# Molecular recognition at a loop-rich surface of CheD

A protein surface built largely from loops poses a mixed chemical problem. Nonpolar side chains lie beside charged groups and exposed backbone, and a partner has to cover the former while compensating the latter for any water it displaces. The site studied here, on the probable chemoreceptor glutamine deamidase CheD from unclassified Lachnospiraceae, was of this kind, and its partner was a helical minibinder of 64 residues.

Target sequence: MSDSIIKVNMADIKICRPPDMLKTLGLGSCVGVVIYDKRSHISGMAHIMLPDSKYINDKENIVTETNRAKFADTAIADMVEMLIKEGAKKHNLVAKIAGGAHMYMYGTYDNQIMHVGERNIEAVEYCLKKLNIKILAKDVGGNYGRTIIFDPEKCILHIRSAQKKNIEI

Starting binder sequence: NKERIIELLQRIADNNKSGMKDVIEALEIVKGIDSDMETSLQRLYLDLIPAYWLAMALKEEAEQ

Structure prediction before any mutation:
């Protein structure tokens, strides 16, 4: 029997079961999305970086990004599919989310990339609602970075930052 | 040693933040003029953001 903390890198998705845990670092404007089966505790974590693949206008063509885990819409869809393949039941899935900080930068450049944290929160919430997955708790926004660890045994999301006291949701 | 790693991580974060400021200035210059350059700079900006936050997060881990 092995206890491990499974690291979820930027633009990545991992699945776990108790007693293993899921951890991701560096949630600034990125959003950490945890989806878990409230009965079996089969759990997933995604580190979302951008709201969707059309967030950056690349020339005259649609941006072709193959890493589906980078974007809220494709990462959340893929994570749900992975959870179901691992034995989770769709009607048991619930979510907790964290991140989406705002970075205050000087300048007059007016573009959605200046608000990526807010747009990531909106996209994640929209995608979860479209899938009928209830968000049980969230700790989003602000202007500070977060590290999160999800404990699927207790279904607790631990949230840590240098500027704020550690919290559990 | 651990103190040197913390110092380097802070320096990496500072350099990325300085780079983000420079990219915003470049974007202000090319906006509406050179769309290929604007798109490339937007991508660079979005790449620098996570590097900054990751460097800060790693520094906090090392300080534990």

Nothing here rests on measurement; every structure and every effect on binding was predicted. Each mutant was made from the template, meaning the best design up to that point, and compared with it.

## Along the second helix

The first mutant combined E38A and E60P, both in the binder's second helix. E38 had hydrogen-bonded to and rested against target Y109, while E60 only grazed target A162. For this mutant, binding was expected to be far weaker than the template's. No reliable bound arrangement emerged. Alanine could not have kept the hydrogen bond, and proline tends to disrupt helices, so either substitution might have been responsible.

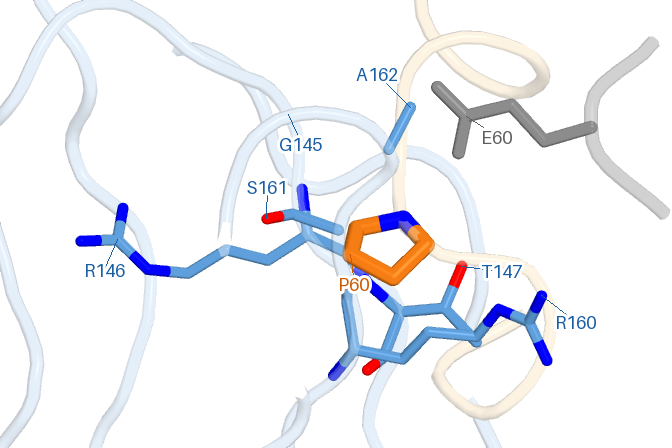
E60P is overlaid on the template's pose near target T147, R160 and A162, with the old side chain gray, the new one orange and target residues blue. These views use one predicted model apiece and draw its polar contacts as dashes; the description keeps to bonds found in a majority of the models.

R43T replaced an arginine that lay against target I56 and formed a salt bridge with target D58. The substitution was predicted to weaken the complex. Threonine only brushed target D58 and N61, the binder shifted, and its first helix lost contacts with target M105 and G107. A short, neutral side chain probably lacked the reach and charge to hold the original alignment.

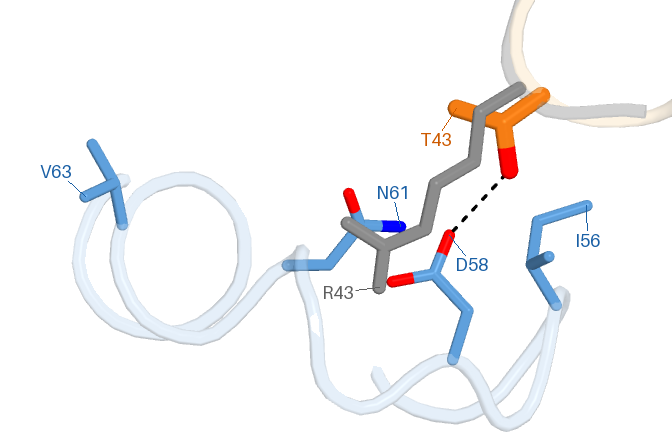
R43T is shown with target I56, D58, N61 and V63.

Y45H and W53D changed two aromatic residues together. Y45 had leaned on target I113 and M114, and W53 had covered target G26, G28, M103, Y144 and G145. Computed affinity fell far below the template's, and the mutant could not be placed with confidence. Glycines leave backbone open to a broad, flat ring, which aspartate would replace poorly, although the histidine may also have contributed.

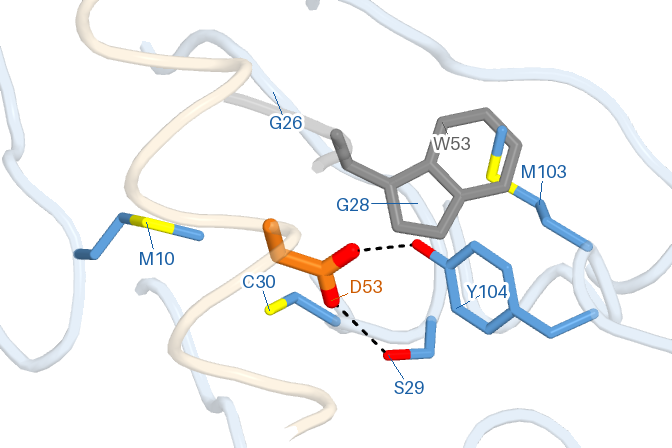
W53D is shown with target residues including G26, G28 and M103.

E61F altered a glutamate near the end of the helix that paired with target K23 and touched target L25. Modelled against the target, the mutant showed a large loss in affinity. It had no dependable pose. Phenylalanine might have suited the leucine, but apparently could not make up for the salt bridge to the lysine.

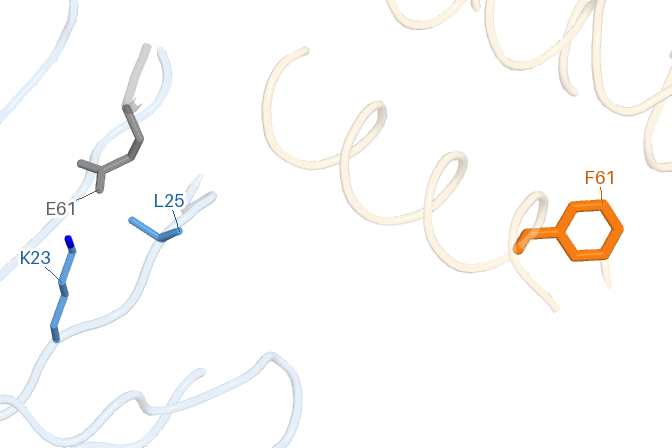
E61F is overlaid on the template's pose beside target K23 and L25.

T39H exchanged a threonine that rested on target D58. The predicted interaction kept about the strength of the template's, and the substitution was not adopted. Histidine made only glancing contact with target N57, suggesting that the threonine's packing had contributed little.

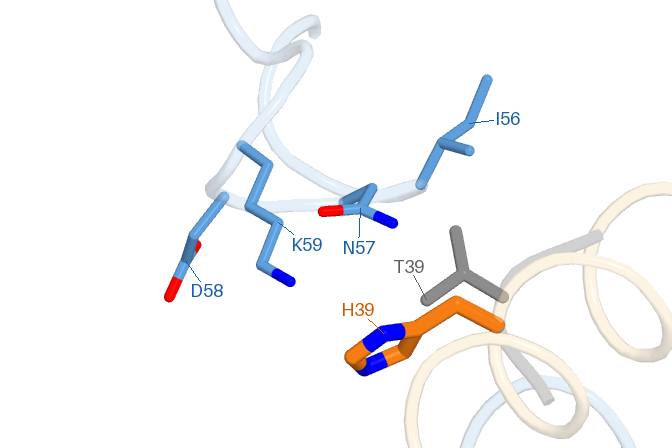
T39H is shown beside the target loop from I56 to K59.

## The centre of the interface

I49E placed a carboxylate midway along the second helix, where isoleucine had scarcely reached target S29 and V116. With this substitution, the template was predicted to be outperformed as a binder. Glutamate hydrogen-bonded to target S29 and lay against target M103, and farther along, binder E60 gained a salt bridge with target R160. The likely advantage was that a loosely fitting side chain had given way to one with a polar partner. This mutant became the template.

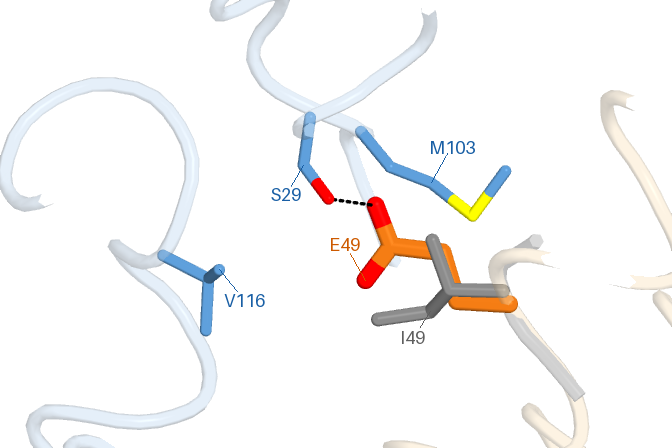
I49E is shown with target S29, M103 and V116.

Y45L and E60S were then made together. In the new template, Y45 touched target M105, I113 and M114, and E60 paired with target R160. Binding was expected to be stronger than the template's. Leucine settled against target M103, while serine had no lasting contact. Binder E49 added a hydrogen bond to the backbone of target S29, and the first helix gave up contacts with target M103 and M105 as its K21 met target Y106. The smaller residue at position 45 may have let the centre seat more favorably, but neither substitution was tested alone. Both were carried forward.

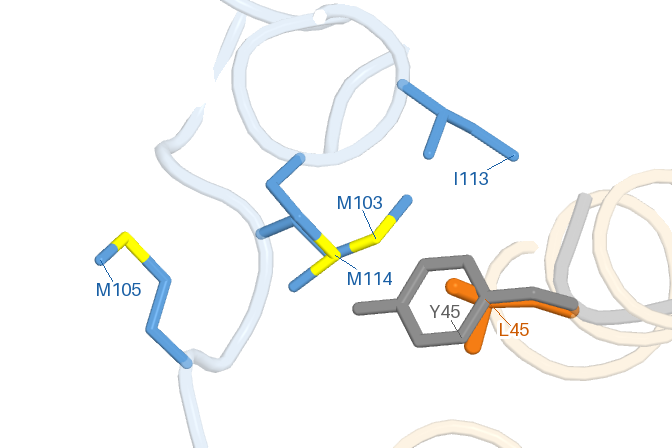
Y45L is shown with target M103, M105, I113 and M114.

E49L replaced the glutamate that now hydrogen-bonded to both the side chain and backbone of target S29 and touched target M103. It was predicted to weaken the complex greatly, and no trustworthy pose was found. Leucine, like the original isoleucine, had no polar group to offer the serine, which probably mattered more than any nonpolar contact it could supply.

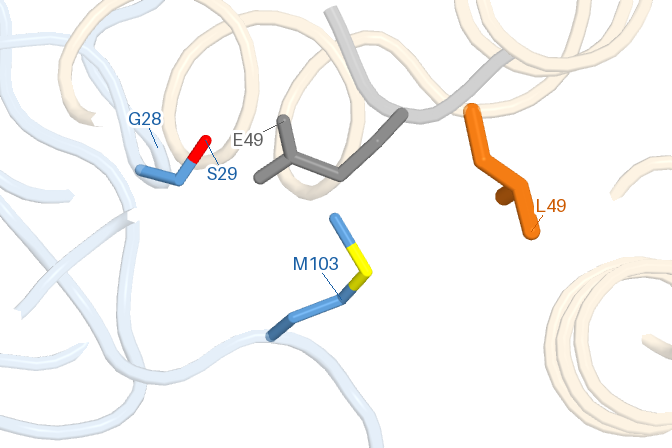
E49L is overlaid on the template's pose near target G28, S29 and M103.

L46Q changed a leucine nestled among target L50, I56, I113 and V116. Predicted affinity decreased relative to the template. Of those partners glutamine retained only I113, which binder L45 now touched as well. A polar amide was presumably a poor match for this aliphatic cluster.

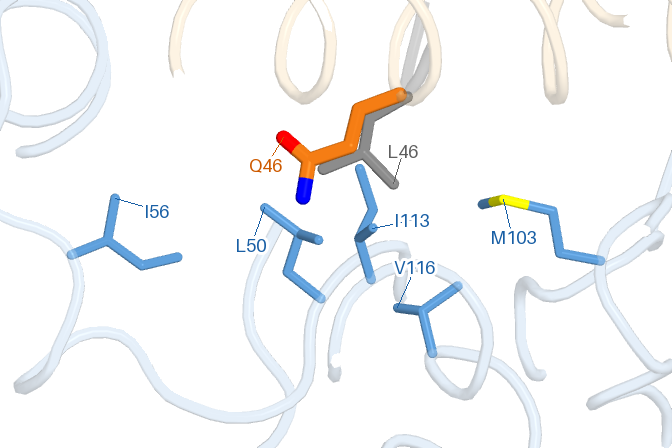
L46Q is shown among target L50, I56, M103, I113 and V116.

L54V shortened a side chain that lay on target M10 and L25. In the model there was essentially no change in affinity, and the template was retained. Valine kept both partners, although binder E61 lost its contact with target L25. A smaller aliphatic group seemed sufficient for this patch.

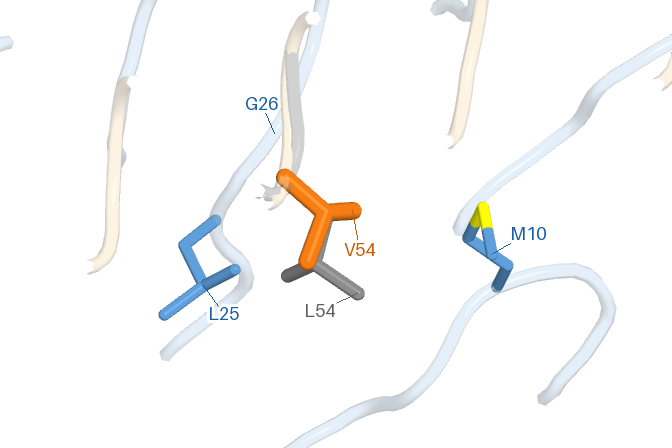
L54V is shown with target M10, L25 and G26.

## The target loop around Y109

K31R altered a binder loop residue that rested on target Y109 and hydrogen-bonded to the backbone of target D110. The modelled interaction was about as strong as the template's, so lysine stayed. Arginine still lay against the tyrosine but bonded to the backbone of target T108, and binder E28 gained a hydrogen bond to that threonine. Either long, cationic donor appeared able to serve this loop.

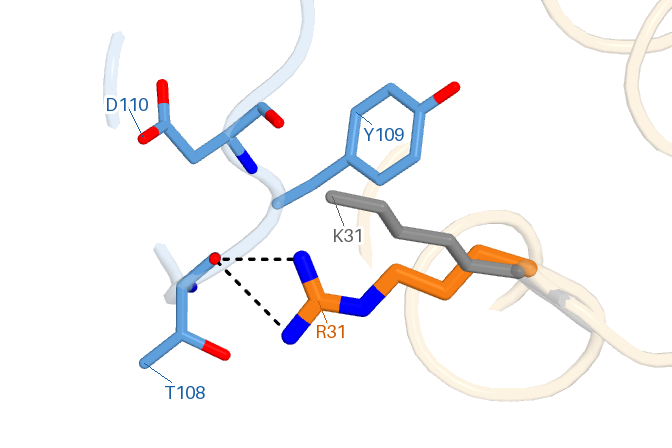
K31R is shown with target T108, Y109 and D110.

K17S and L27F changed the first helix, where K17 had touched target Y104 and L27 target Y109. With both in place, the template was predicted to remain by far the better binder. Serine hydrogen-bonded to target Y106, phenylalanine met target N111, and binder L45 reached target I113. However, binder E28 lost its contact with target G107 and its hydrogen bonds to the backbone of target T108 and Y109. The bulkier ring may have displaced the loop, though its effect could not be separated from the serine's.

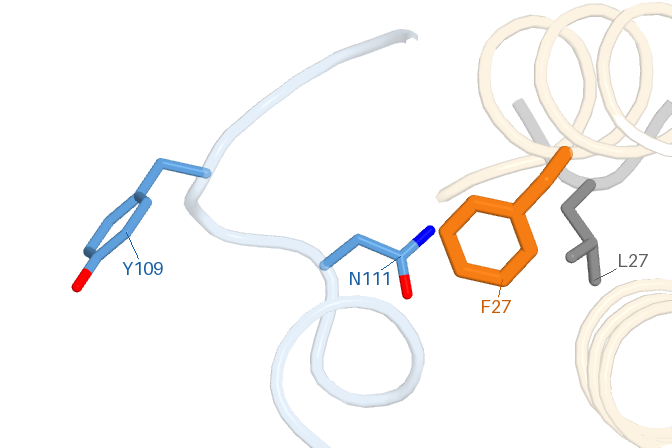
L27F is shown with target Y109 and N111.

E38S replaced the glutamate that lay against target Y109 and hydrogen-bonded to it. For this mutant, binding was expected to be much weaker than the template's. Its placement on the target was uncertain. Serine can form hydrogen bonds but was probably too short to reach the tyrosine, a reading consistent with the earlier mutant containing E38A.

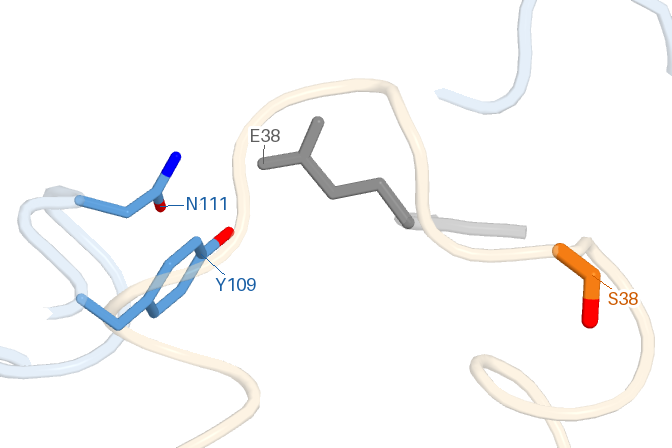
E38S is overlaid on the template's pose near target Y109 and N111.

L27R and Q42L altered one residue in each helix. L27 had flanked target Y109, while Q42 had hydrogen-bonded to target Y109 and N111 and touched target I113. The pair was expected to weaken the complex severely. Arginine found no stable partner, leucine met target I56, and the binder moved, its first helix regaining target M103 and M105 while losing contacts with M114, G107 and the T108 backbone. Each substitution removed an interaction with the tyrosine, so both plausibly loosened the hold on this loop.

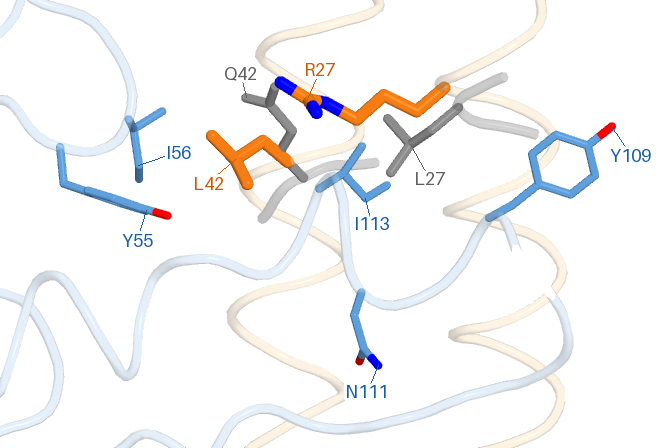
Q42L and L27R are shown with target Y55, I56, Y109, N111 and I113.

## The middle turns of the second helix

L45D put an acid in place of the leucine lying on target M103. Computed affinity dropped sharply relative to the template, and no convincing pose remained. Tyrosine and leucine had both found nonpolar partners here, whereas a short carboxylate would probably have shed water without compensation.

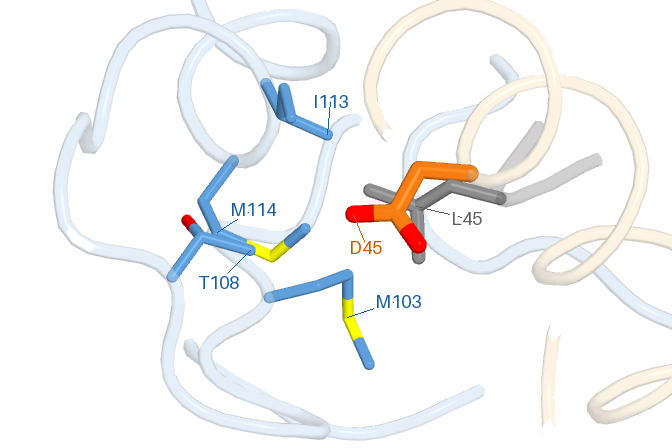
L45D is overlaid on the template's pose near target M103, T108, I113 and M114.

L54W enlarged the residue that contacted target M10 and L25. Assessed against the target, the mutant gave a predicted loss in affinity. Tryptophan touched the same residues, so the contacts did not explain the result. Since valine had been tolerated, crowding by the large ring was one possibility.

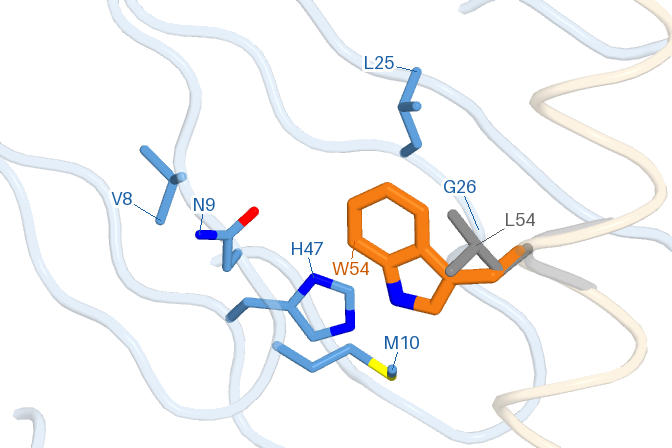
L54W is shown with target residues including M10, L25 and H47.

E38K and L46R introduced positive charges where E38 had bonded to target Y109 and L46 had sat among target L50, I56, I113 and V116. The predicted interaction lost much of its strength against the template. Lysine made no persistent contact, and arginine only skimmed target L50 and I113. Binder E28 and K31 also lost contacts with the Y109 loop of the target, although binder E61 gained a salt bridge with target R160. Removing a hydrogen-bond acceptor and bringing charge into a nonpolar cluster could each have been costly.

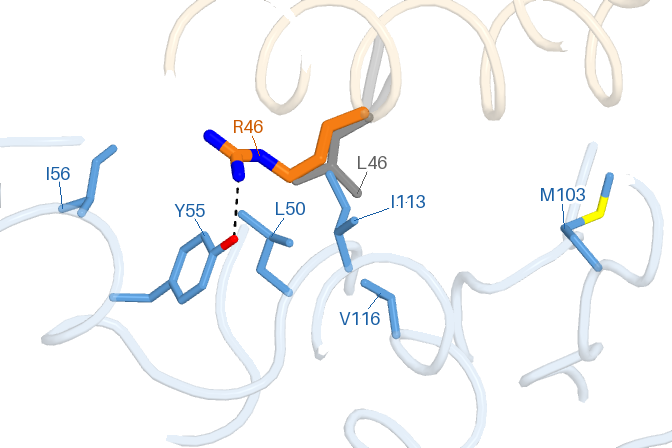
L46R is shown with target residues including L50, I56, I113 and V116.

E49D shortened by one methylene the side chain that bonded to target S29 and lay against target M103. With this substitution, the template was expected to be much the better binder. Aspartate kept a hydrogen bond to the serine side chain but lost the backbone bond and the packing, and binder E28 no longer rested on target T108. Charge without sufficient reach was apparently not enough.

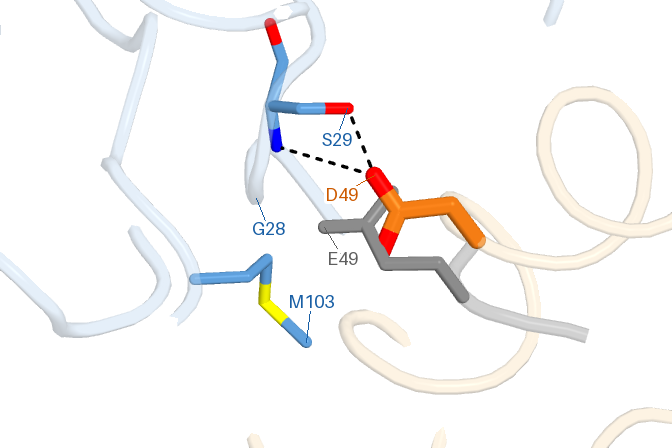
E49D is shown with target G28, S29 and M103.

K31L and E49Q each removed a charge. K31 had engaged target Y109 and the D110 backbone, and E49 target S29 and M103. Binding was expected to be far weaker than the template's, and no well-defined complex was obtained. Glutamine has glutamate's length but trades an acceptor oxygen for a donor group, which may have suited the serine less well. Leucine could not have kept the lysine's hydrogen bond either, so the cause remained unresolved.

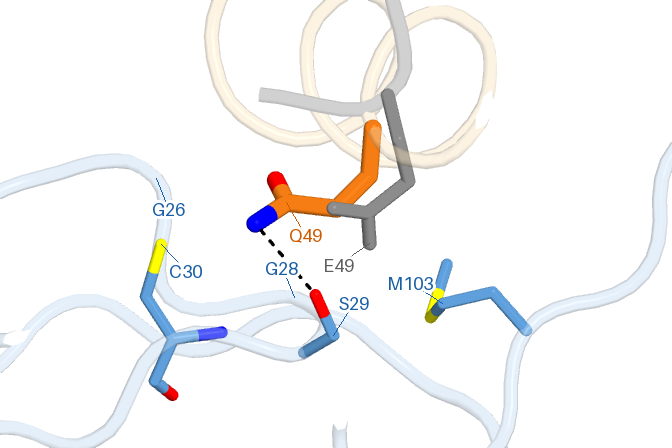
E49Q is shown with target G26, G28, S29, C30 and M103.

## The interface as a whole

The best design carried Y45L, I49E and E60S. It was predicted to bind far better than the starting design, and its interface was modelled with confidence.

Final binder sequence: NKERIIELLQRIADNNKSGMKDVIEALEIVKGIDSDMETSLQRLLLDLEPAYWLAMALKSEAEQ

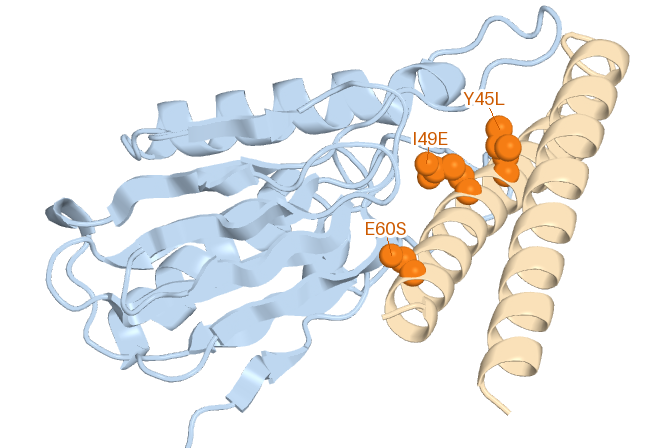
The final complex is shown with the target pale blue, the binder pale orange and the substituted side chains L45, E49 and S60 as orange spheres.

The predictions favored a binder with a well-placed polar anchor amid nonpolar packing. At binder position 49 this meant glutamate, long enough to engage both the side chain and backbone of target S29. Beside it they favored leucines at positions 45 and 46, against target M103 and the aliphatic cluster, and a modest aliphatic residue, leucine or valine, at position 54. Binder W53 covered the glycine-rich patch, although its contribution was never isolated.

Toward the edges, the favored design surrounded target Y109 and its loop with binder L27, E28, E38 and Q42, together with lysine or arginine at position 31, and paired binder E61 with target K23. Position 39 tolerated histidine, while arginine was preferred to threonine at position 43 in the starting design. The predictions argued against shortening the glutamates at positions 38 and 49, making position 49 or 61 nonpolar, placing an acid at position 45 or a polar group at 46, and putting a bulky ring at position 54.